# Side-chain swaps in a minibinder against a *Chitinophaga* sigma-70 region 2 protein

Target sequence: MFNMPGADEYKQYTDAAQFSEADWVAGLLARDKNVIALCYDKYAPALYGYILKTVPSEPAAANVLSAAFLHIIKGIDDYRPSELRLFTWMLRITHWEMIRQTGEGLELPAGIVHRLPEGNGRRTG

Starting minibinder, 94 residues: MSDKELKKAIKNMTPEEREKFDDGDSKFFGKLLDMDAEPVALAIALALANLAKAAETKEDEEFYMKLLNERLKKKDKKFKKIVKAFLKSKKVKQ

Co-folded model of the target and the binder:
Amino acid sequence: MFNMPGADEYKQYTDAAQFSEADWVAGLLARDKNVIALCYDKYAPALYGYILKTVPSEPAAANVLSAAFLHIIKGIDDYRPSELRLFTWMLRITHWEMIRQTGEGLELPAGIVHRLPEGNGRRTG
Amino acid sequence: MSDKELKKAIKNMTPEEREKFDDGDSKFFGKLLDMDAEPVALAIALALANLAKAAETKEDEEFYMKLLNERLKKKDKKFKKIVKAFLKSKKVKQ
């Protein structure tokens, strides 16, 4: 009866500035609407900028951005942290969506898209 | 900046710059791509409108409309009119 909101309302105030990549991934896997909103706020500007280098009109770039974002959200189960950083994976999806819609993309240097971070994060095996 | 110049800049990033690139840091990308914030704001709003129009459920539609409306609160009449007209256009397949 007292004004104690449910746990879900408390989560809505979580500050994304403290999120690790694992926190982002966990929230997206859970389809957490608050995480999805914060994800858009954080990553959409950079994704749009990338799109705009090839797609010169704002409406067309918005079409690519919205489709890319939807593929990112729906496809998070396919993200493999051992292979790519999270944003680099988002760029890869955005690149393919740009090609799908317009026939052209902006190629990034291979070392940016396909390289694991340095350090021994490898599993034994 | 040409595509060739951009690719060279990306190739020559310092380790600190590379970390910001890998993090998708919006300020870093704004500088790298020489972008002004105002055109970015419009495109981001239009993309949210697309997401709302393409939503499969009423719940998702309301979610994206909420995000869009929060961004529109600080925008002038011209900005809002452009976005509103875009919302009324035909549904965009996603």

The target was an RNA polymerase sigma-70 region 2 domain-containing protein from *Chitinophaga*, and the site was largely helical. Binder helix 4 lay along target Tyr40, Tyr48 and Ala62 to Ser66, with helix 5 beside target Lys33 to Asp41. Helices 1 to 3 covered a neighbouring surface that included target Ala46, Arg85, Phe87, Leu91 and Ile112. All structures were computed, and every effect on binding was inferred from those models rather than measured.

## 1. A52V

A52V was expected to hurt binding. Neither alanine nor valine at this helix 4 position made steady contact with the target. Elsewhere, binder Leu46 and Ala47 gained packing, but binder Asp22 lost its salt bridge to target Arg85, Asp23 its backbone hydrogen bond to target Lys42, and Val40 its contact with target Tyr48. The branched side chain may have acted indirectly, by altering the binder's own packing.

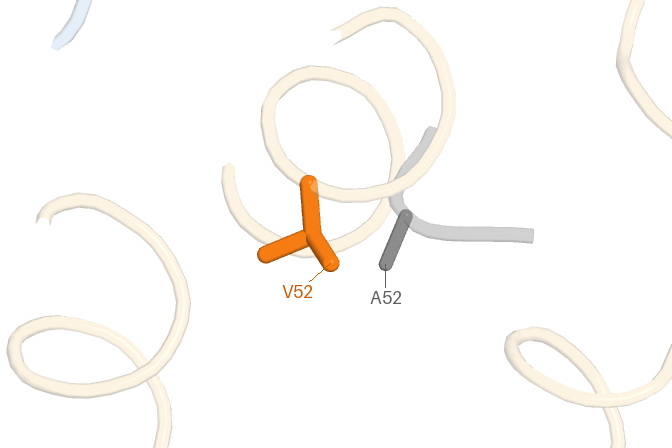
A52V, with no target residue near enough to draw; close-ups show the old side chain in gray, the new in orange and target residues in blue. Here and below, any dashes link polar atoms that lie close in one sampled model; only those that persist from model to model count as bonds in the text.

## 2. F29Q

The swap F29Q was expected to hurt considerably. Phe29, in binder helix 3, rested against target Ala46 and Phe87, and glutamine reached the same partners. The difference probably lay in the quality of contact, since a polar amide replaces an aromatic ring poorly on a nonpolar surface.

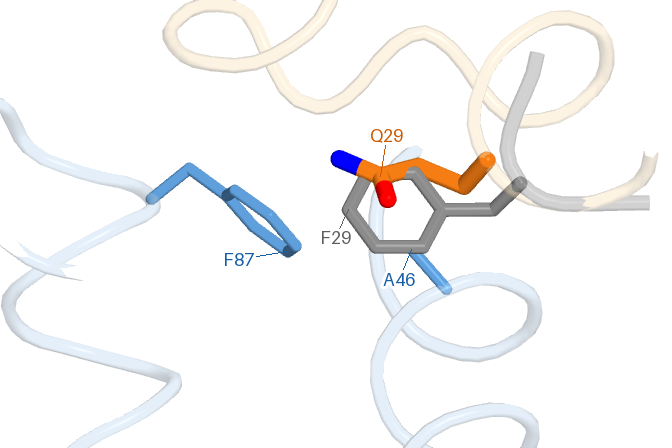
F29Q beside target Ala46 and Phe87.

## 3. Q94I

With Q94I, the expected effect was harmful. The binder's terminal glutamine had hydrogen-bonded to target Ser66 and lain against target Ala67. Isoleucine, whose side chain cannot form hydrogen bonds, found no lasting partner, which plausibly explained the loss.

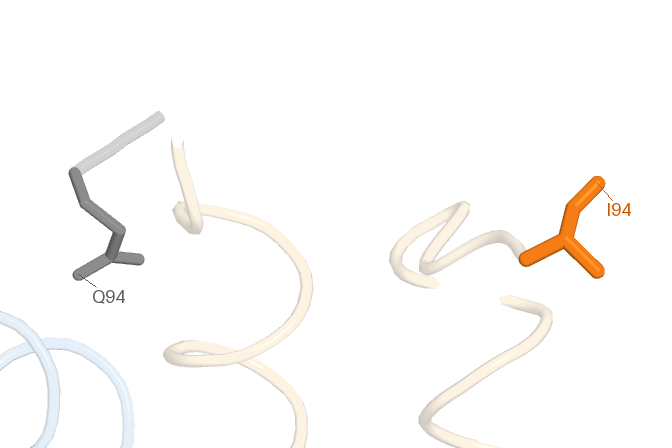
Q94I, with the old binder laid onto the new pose and no target residue near enough to draw.

## 4. R18L + S26P + E59F

Together, R18L + S26P + E59F were expected to hurt badly, and the complex could not be modelled with confidence. Binder Arg18 had hydrogen-bonded to the backbone of target Gly111 and packed against target Ile112. Binder Ser26 had met target Pro45, while Glu59 only grazed target Lys33. Leucine cannot supply arginine's hydrogen bond, and proline might have distorted helix 3, but the effects could not be separated.

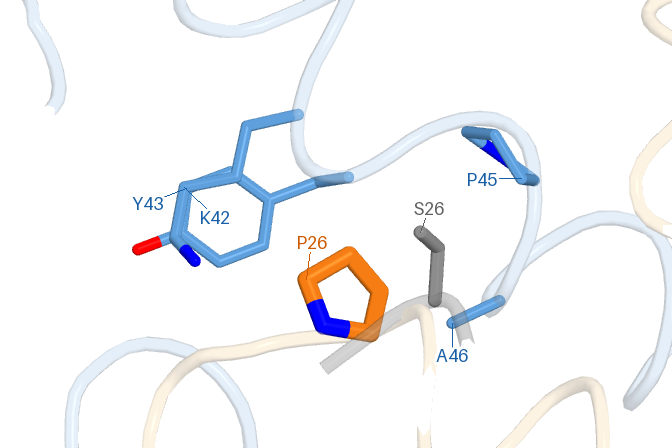
S26P laid onto the earlier pose, near target Lys42, Tyr43, Pro45 and Ala46.

## 5. R18W + E19T + D23M

R18W + E19T + D23M, all in helix 2, were expected to do substantial harm. Binder Trp18 lay against target Tyr50, Leu91 and Ile112 but lacked the bond to Gly111. Thr19 gave up the salt bridge to target Arg85, and Met23 the backbone bond to target Lys42. The binder shifted, taking its Leu6 and Ile10 away from their partners. The added hydrophobic contact apparently did not repay these losses.

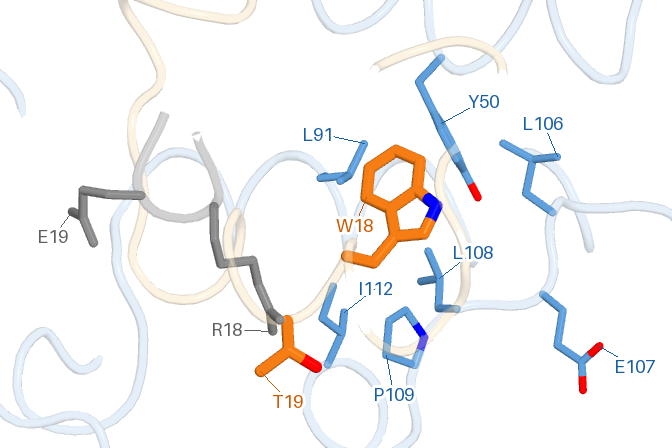
R18W and E19T near target Tyr50, Leu91 and Ile112, with the old binder laid onto the new pose.

## 6. G24R + A47E + E56R

Severe harm was expected from G24R + A47E + E56R, which left no reliable binding pose. Binder Ala47 had nestled against target Ala62, Leu65 and Ser66, where a long, charged glutamate would probably fit poorly. Arginine at 56 replaced the acidic partner of target Lys74 with a like charge. Arginine at 24 added bulk where a loop glycine had skimmed target Lys42, Ala46 and Phe87. Any of these could have contributed.

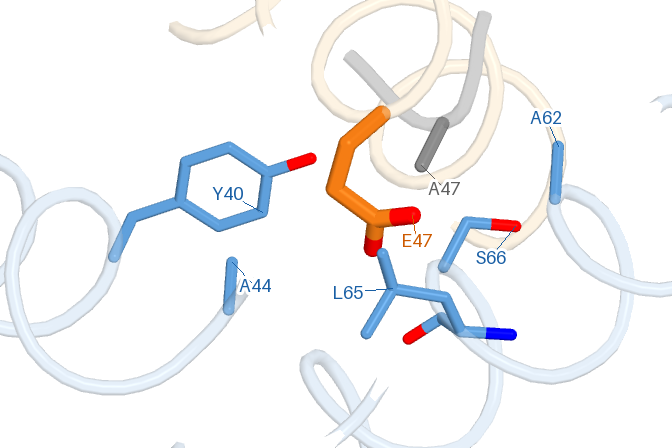
A47E laid onto the earlier pose, among target Tyr40, Ala44, Ala62, Leu65 and Ser66.

## 7. F21M + G24A + L46V

The combination F21M + G24A + L46V was expected to hurt greatly, and the binder could not be placed with confidence. Binder Phe21 had packed against target Leu91 and Ile112, whereas Gly24 had been marginal and Leu46 only brushed target Pro59 and Ala62. Losing the ring was the most direct interface change, although alanine could also have restricted the loop, and valine suits a helix less than leucine does.

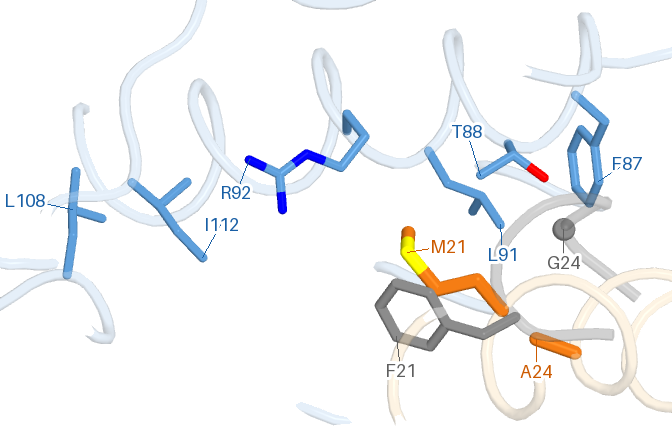
F21M and G24A near target Phe87, Leu91 and Ile112.

## 8. E16V + A47V + N50D

For E16V + A47V + N50D, the expected harm was large, with no dependable pose. Binder Glu16 had no steady partner, but Asn50 had hydrogen-bonded to target Asn63, Ser66 and the backbone of Ala62. Aspartate lacks the amide needed to donate a bond to a backbone carbonyl. Valine at binder position 47 may also have crowded target Ala62, Leu65 and Ser66, though neither explanation was tested alone.

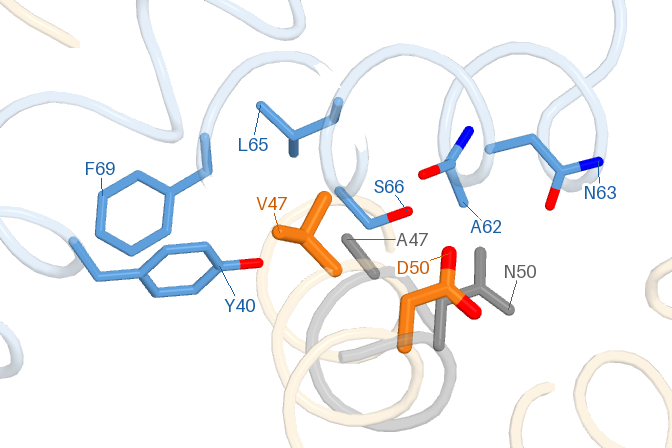
A47V and N50D laid onto the earlier pose, facing target Ala62, Asn63, Leu65 and Ser66.

## 9. R18Y + E19W + D23M

R18Y + E19W + D23M were expected to hurt markedly. Binder Tyr18 settled against target Tyr50 and Leu91, while Trp19 and Met23 held no steady contacts. The original polar bonds of these positions disappeared, and in the shifted pose binder Phe21 left target Leu91 and Asp22 stopped packing against target Arg85. As in design 5, this stretch of helix 2 seemed better served by its charged residues.

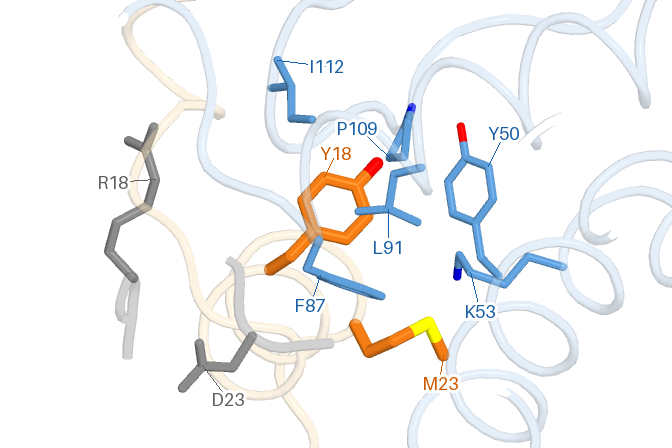
R18Y and D23M near target Tyr50, Phe87, Leu91 and Ile112, with the old binder laid onto the new pose.

## 10. L51F

On its own, L51F was expected to hurt severely, and no trustworthy pose emerged. Leu51, in binder helix 4, had packed against target Ser66, with target Tyr40, Phe69 and Leu70 nearby. The swap preserved hydrophobicity, so the likelier problem was a rigid ring too large for the space.

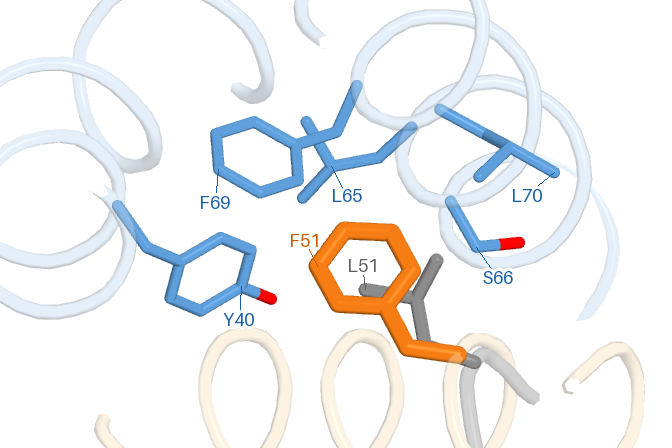
L51F laid onto the earlier pose, among target Tyr40, Leu65, Ser66, Phe69 and Leu70.

## 11. F21M

F21M alone was expected to hurt heavily. Methionine kept contact with target Leu91 but exchanged target Ile112 for Tyr50. The binder moved, and although its Met13 and Phe28 found partners, Leu6 left target Lys53 and Ile10 left target Pro109 and Ile112. The ring therefore appeared to hold this end of the binder in place, and its loss could have explained much of design 7.

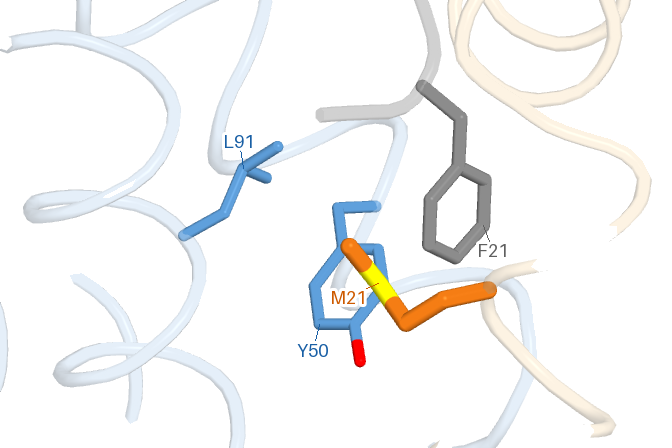
F21M beside target Tyr50 and Leu91, with the old binder laid onto the new pose.

## 12. P39I

P39I carried a large expected penalty. Pro39, early in binder helix 4, had only brushed target Tyr48 and Glu58, whereas isoleucine packed against target Tyr48 and Leu52. Binder Leu46, Ala47 and Leu51 also gained contacts, but Ser26 lost target Pro45, Val40 lost target Tyr48, and Ile44 lost target Ala44. The branched side chain may have changed how the helix sat, at the expense of existing packing.

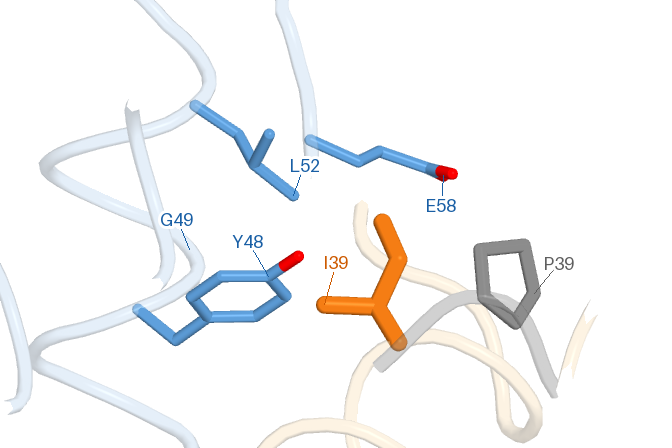
P39I near target Tyr48, Gly49, Leu52 and Glu58.

## 13. D3M + E19Y + D22N

D3M + E19Y + D22N were expected to be very damaging, and the binder's position became uncertain. Binder Asp3 had touched target Leu106, while Glu19 and Asp22 had both formed salt bridges with target Arg85. Neutralising both acids was a plausible cause, though the swap in helix 1 could not be excluded.

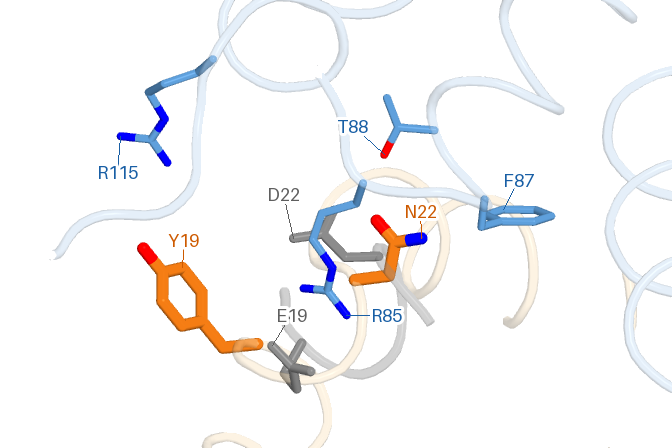
D22N and E19Y laid onto the earlier pose, near target Arg85, Phe87, Thr88 and Arg115.

## 14. P39Q + A54V + V92P

P39Q + A54V + V92P were expected to help, and this became the best design so far. Binder Gln39 packed against target Glu58 and hydrogen-bonded to it. Position 54 stayed without steady contact, while Pro92, in the binder's tail, just reached target Asn63. Unlike isoleucine, glutamine offered a flexible hydrogen-bond donor to the nearby acid. That was the most visible gain, but credit could not be assigned to one swap.

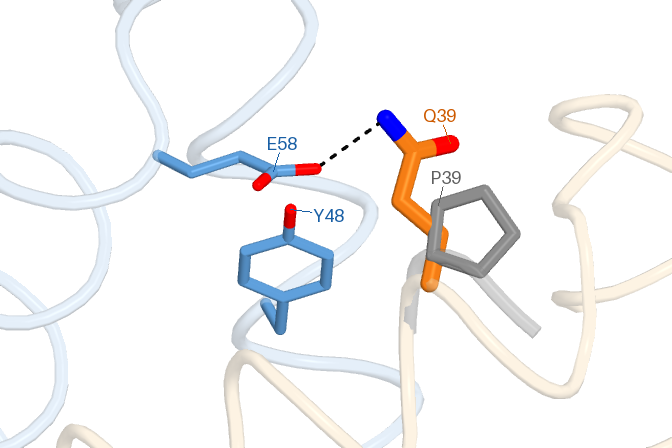
P39Q beside target Tyr48 and Glu58.

## 15. A43G

Adding A43G was expected to help further, making this the best design so far. Binder Ala43 had packed against target Tyr48, whereas glycine only skimmed target Tyr48, Ala62 and Leu65. Meanwhile, binder Gln39 gained contact with target Leu52. Glycine usually destabilises a helix, but removing the methyl group may have let helix 4 settle more closely.

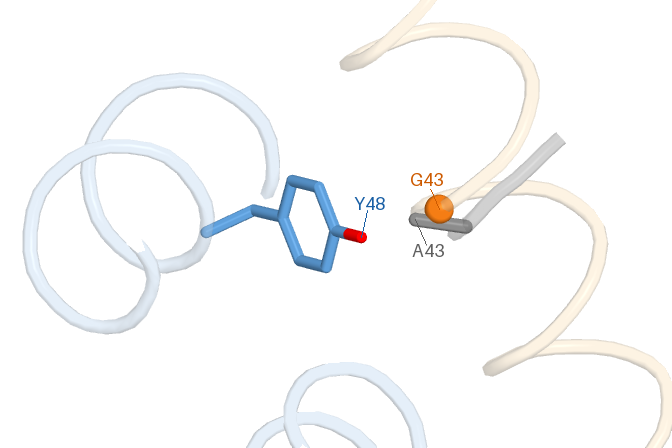
A43G beside target Tyr48.

## 16. P15I

P15I was expected to make little difference and was not retained. Neither proline nor isoleucine at this helix 2 position engaged the target steadily, consistent with a position outside the working interface.

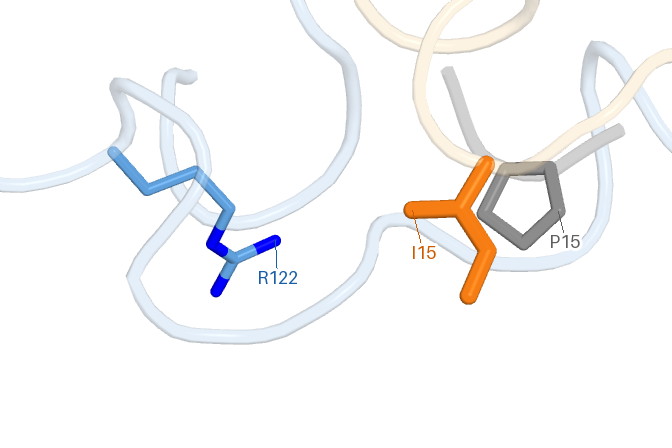
P15I with target Arg122.

## 17. D22K + M35Y + Q39D

Relative to design 15, D22K + M35Y + Q39D were expected to hurt. Binder Lys22 lost the salt bridge to target Arg85, Tyr35 gave up methionine's packing against target Gly49, and Asp39 lost target Leu52 and Glu58. The pose shifted, bringing binder helix 1 to target Trp96 and Arg100 but breaking the bridge from binder Glu19 to Arg85. Like-charge repulsion at positions 22 and 39 offered a reasonable, unproven explanation.

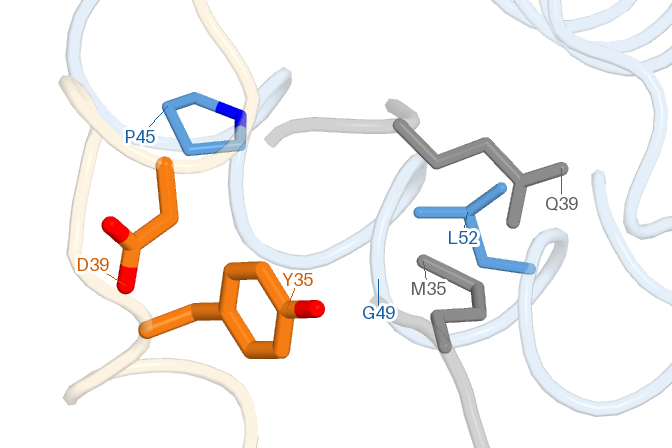
Q39D and M35Y near target Pro45, Gly49 and Leu52, with the old binder laid onto the new pose.

## 18. D22E + E56V + R71E

D22E + E56V + R71E were expected neither to help nor to hurt appreciably, and were not carried forward. Binder Glu22 preserved the packing and salt bridge with target Arg85. Val56 lost the bridge to target Lys74, and Glu71 put a like charge beside target Asp41, formerly the partner of Arg71. Those bridges may have contributed little, unless a gain at position 22 masked their loss.

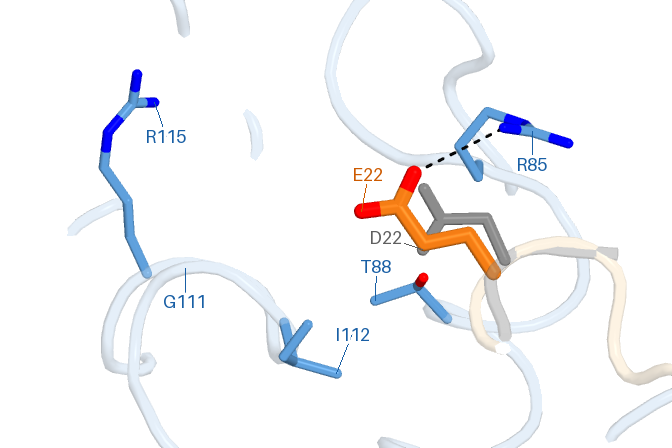
D22E near target Arg85, Thr88, Ile112 and Arg115.

## The resulting design and the target's preferences

Design 15 was the best overall, carrying P39Q + A43G + A54V + V92P. Its interface was modelled with confidence, and it was predicted to bind far better than the starting design.

Final sequence: MSDKELKKAIKNMTPEEREKFDDGDSKFFGKLLDMDAEQVALGIALALANLAKVAETKEDEEFYMKLLNERLKKKDKKFKKIVKAFLKSKKPKQ

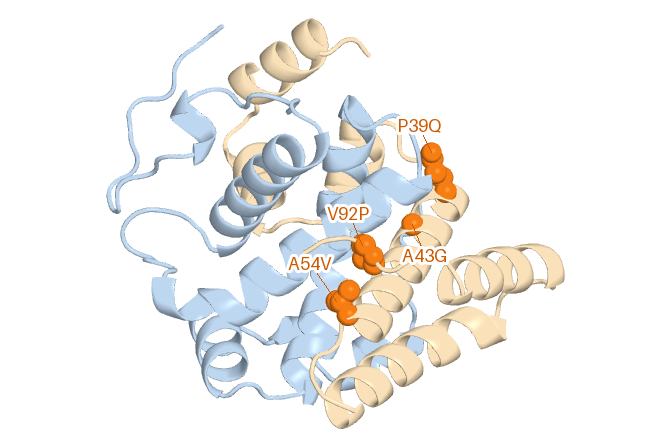
The final complex, with the target in pale blue, the binder in pale orange and side chains that differ from the start as orange spheres.

The predictions favored aromatic rings at binder position 21, against target Leu91 and Ile112, and position 29, against target Ala46 and Phe87. Along binder helix 4 they favored a close fit, with glycine at 43 and leucine rather than phenylalanine at 51. Binder Val40 and Ile44 supplied nonpolar packing around target Tyr40, Pro45 and Tyr48. Evidence from combined swaps also supported a small alanine at binder position 47, an amide at 50 for target Ala62, Asn63 and Ser66, and glutamine at 39 for target Glu58.

In helix 2, the models favored keeping Arg18 and the acids at 19 and 22 that faced target Arg85, again on evidence from combinations. Glutamine was preferred to isoleucine at binder position 94, while the salt bridges from 56 and 71 appeared less important. The changes to avoid, by these predictions, were replacing either anchoring phenylalanine, adding branched or bulky side chains to helix 4 at 39, 47, 51 or 52, and trading helix 2's charged contacts for hydrophobic ones.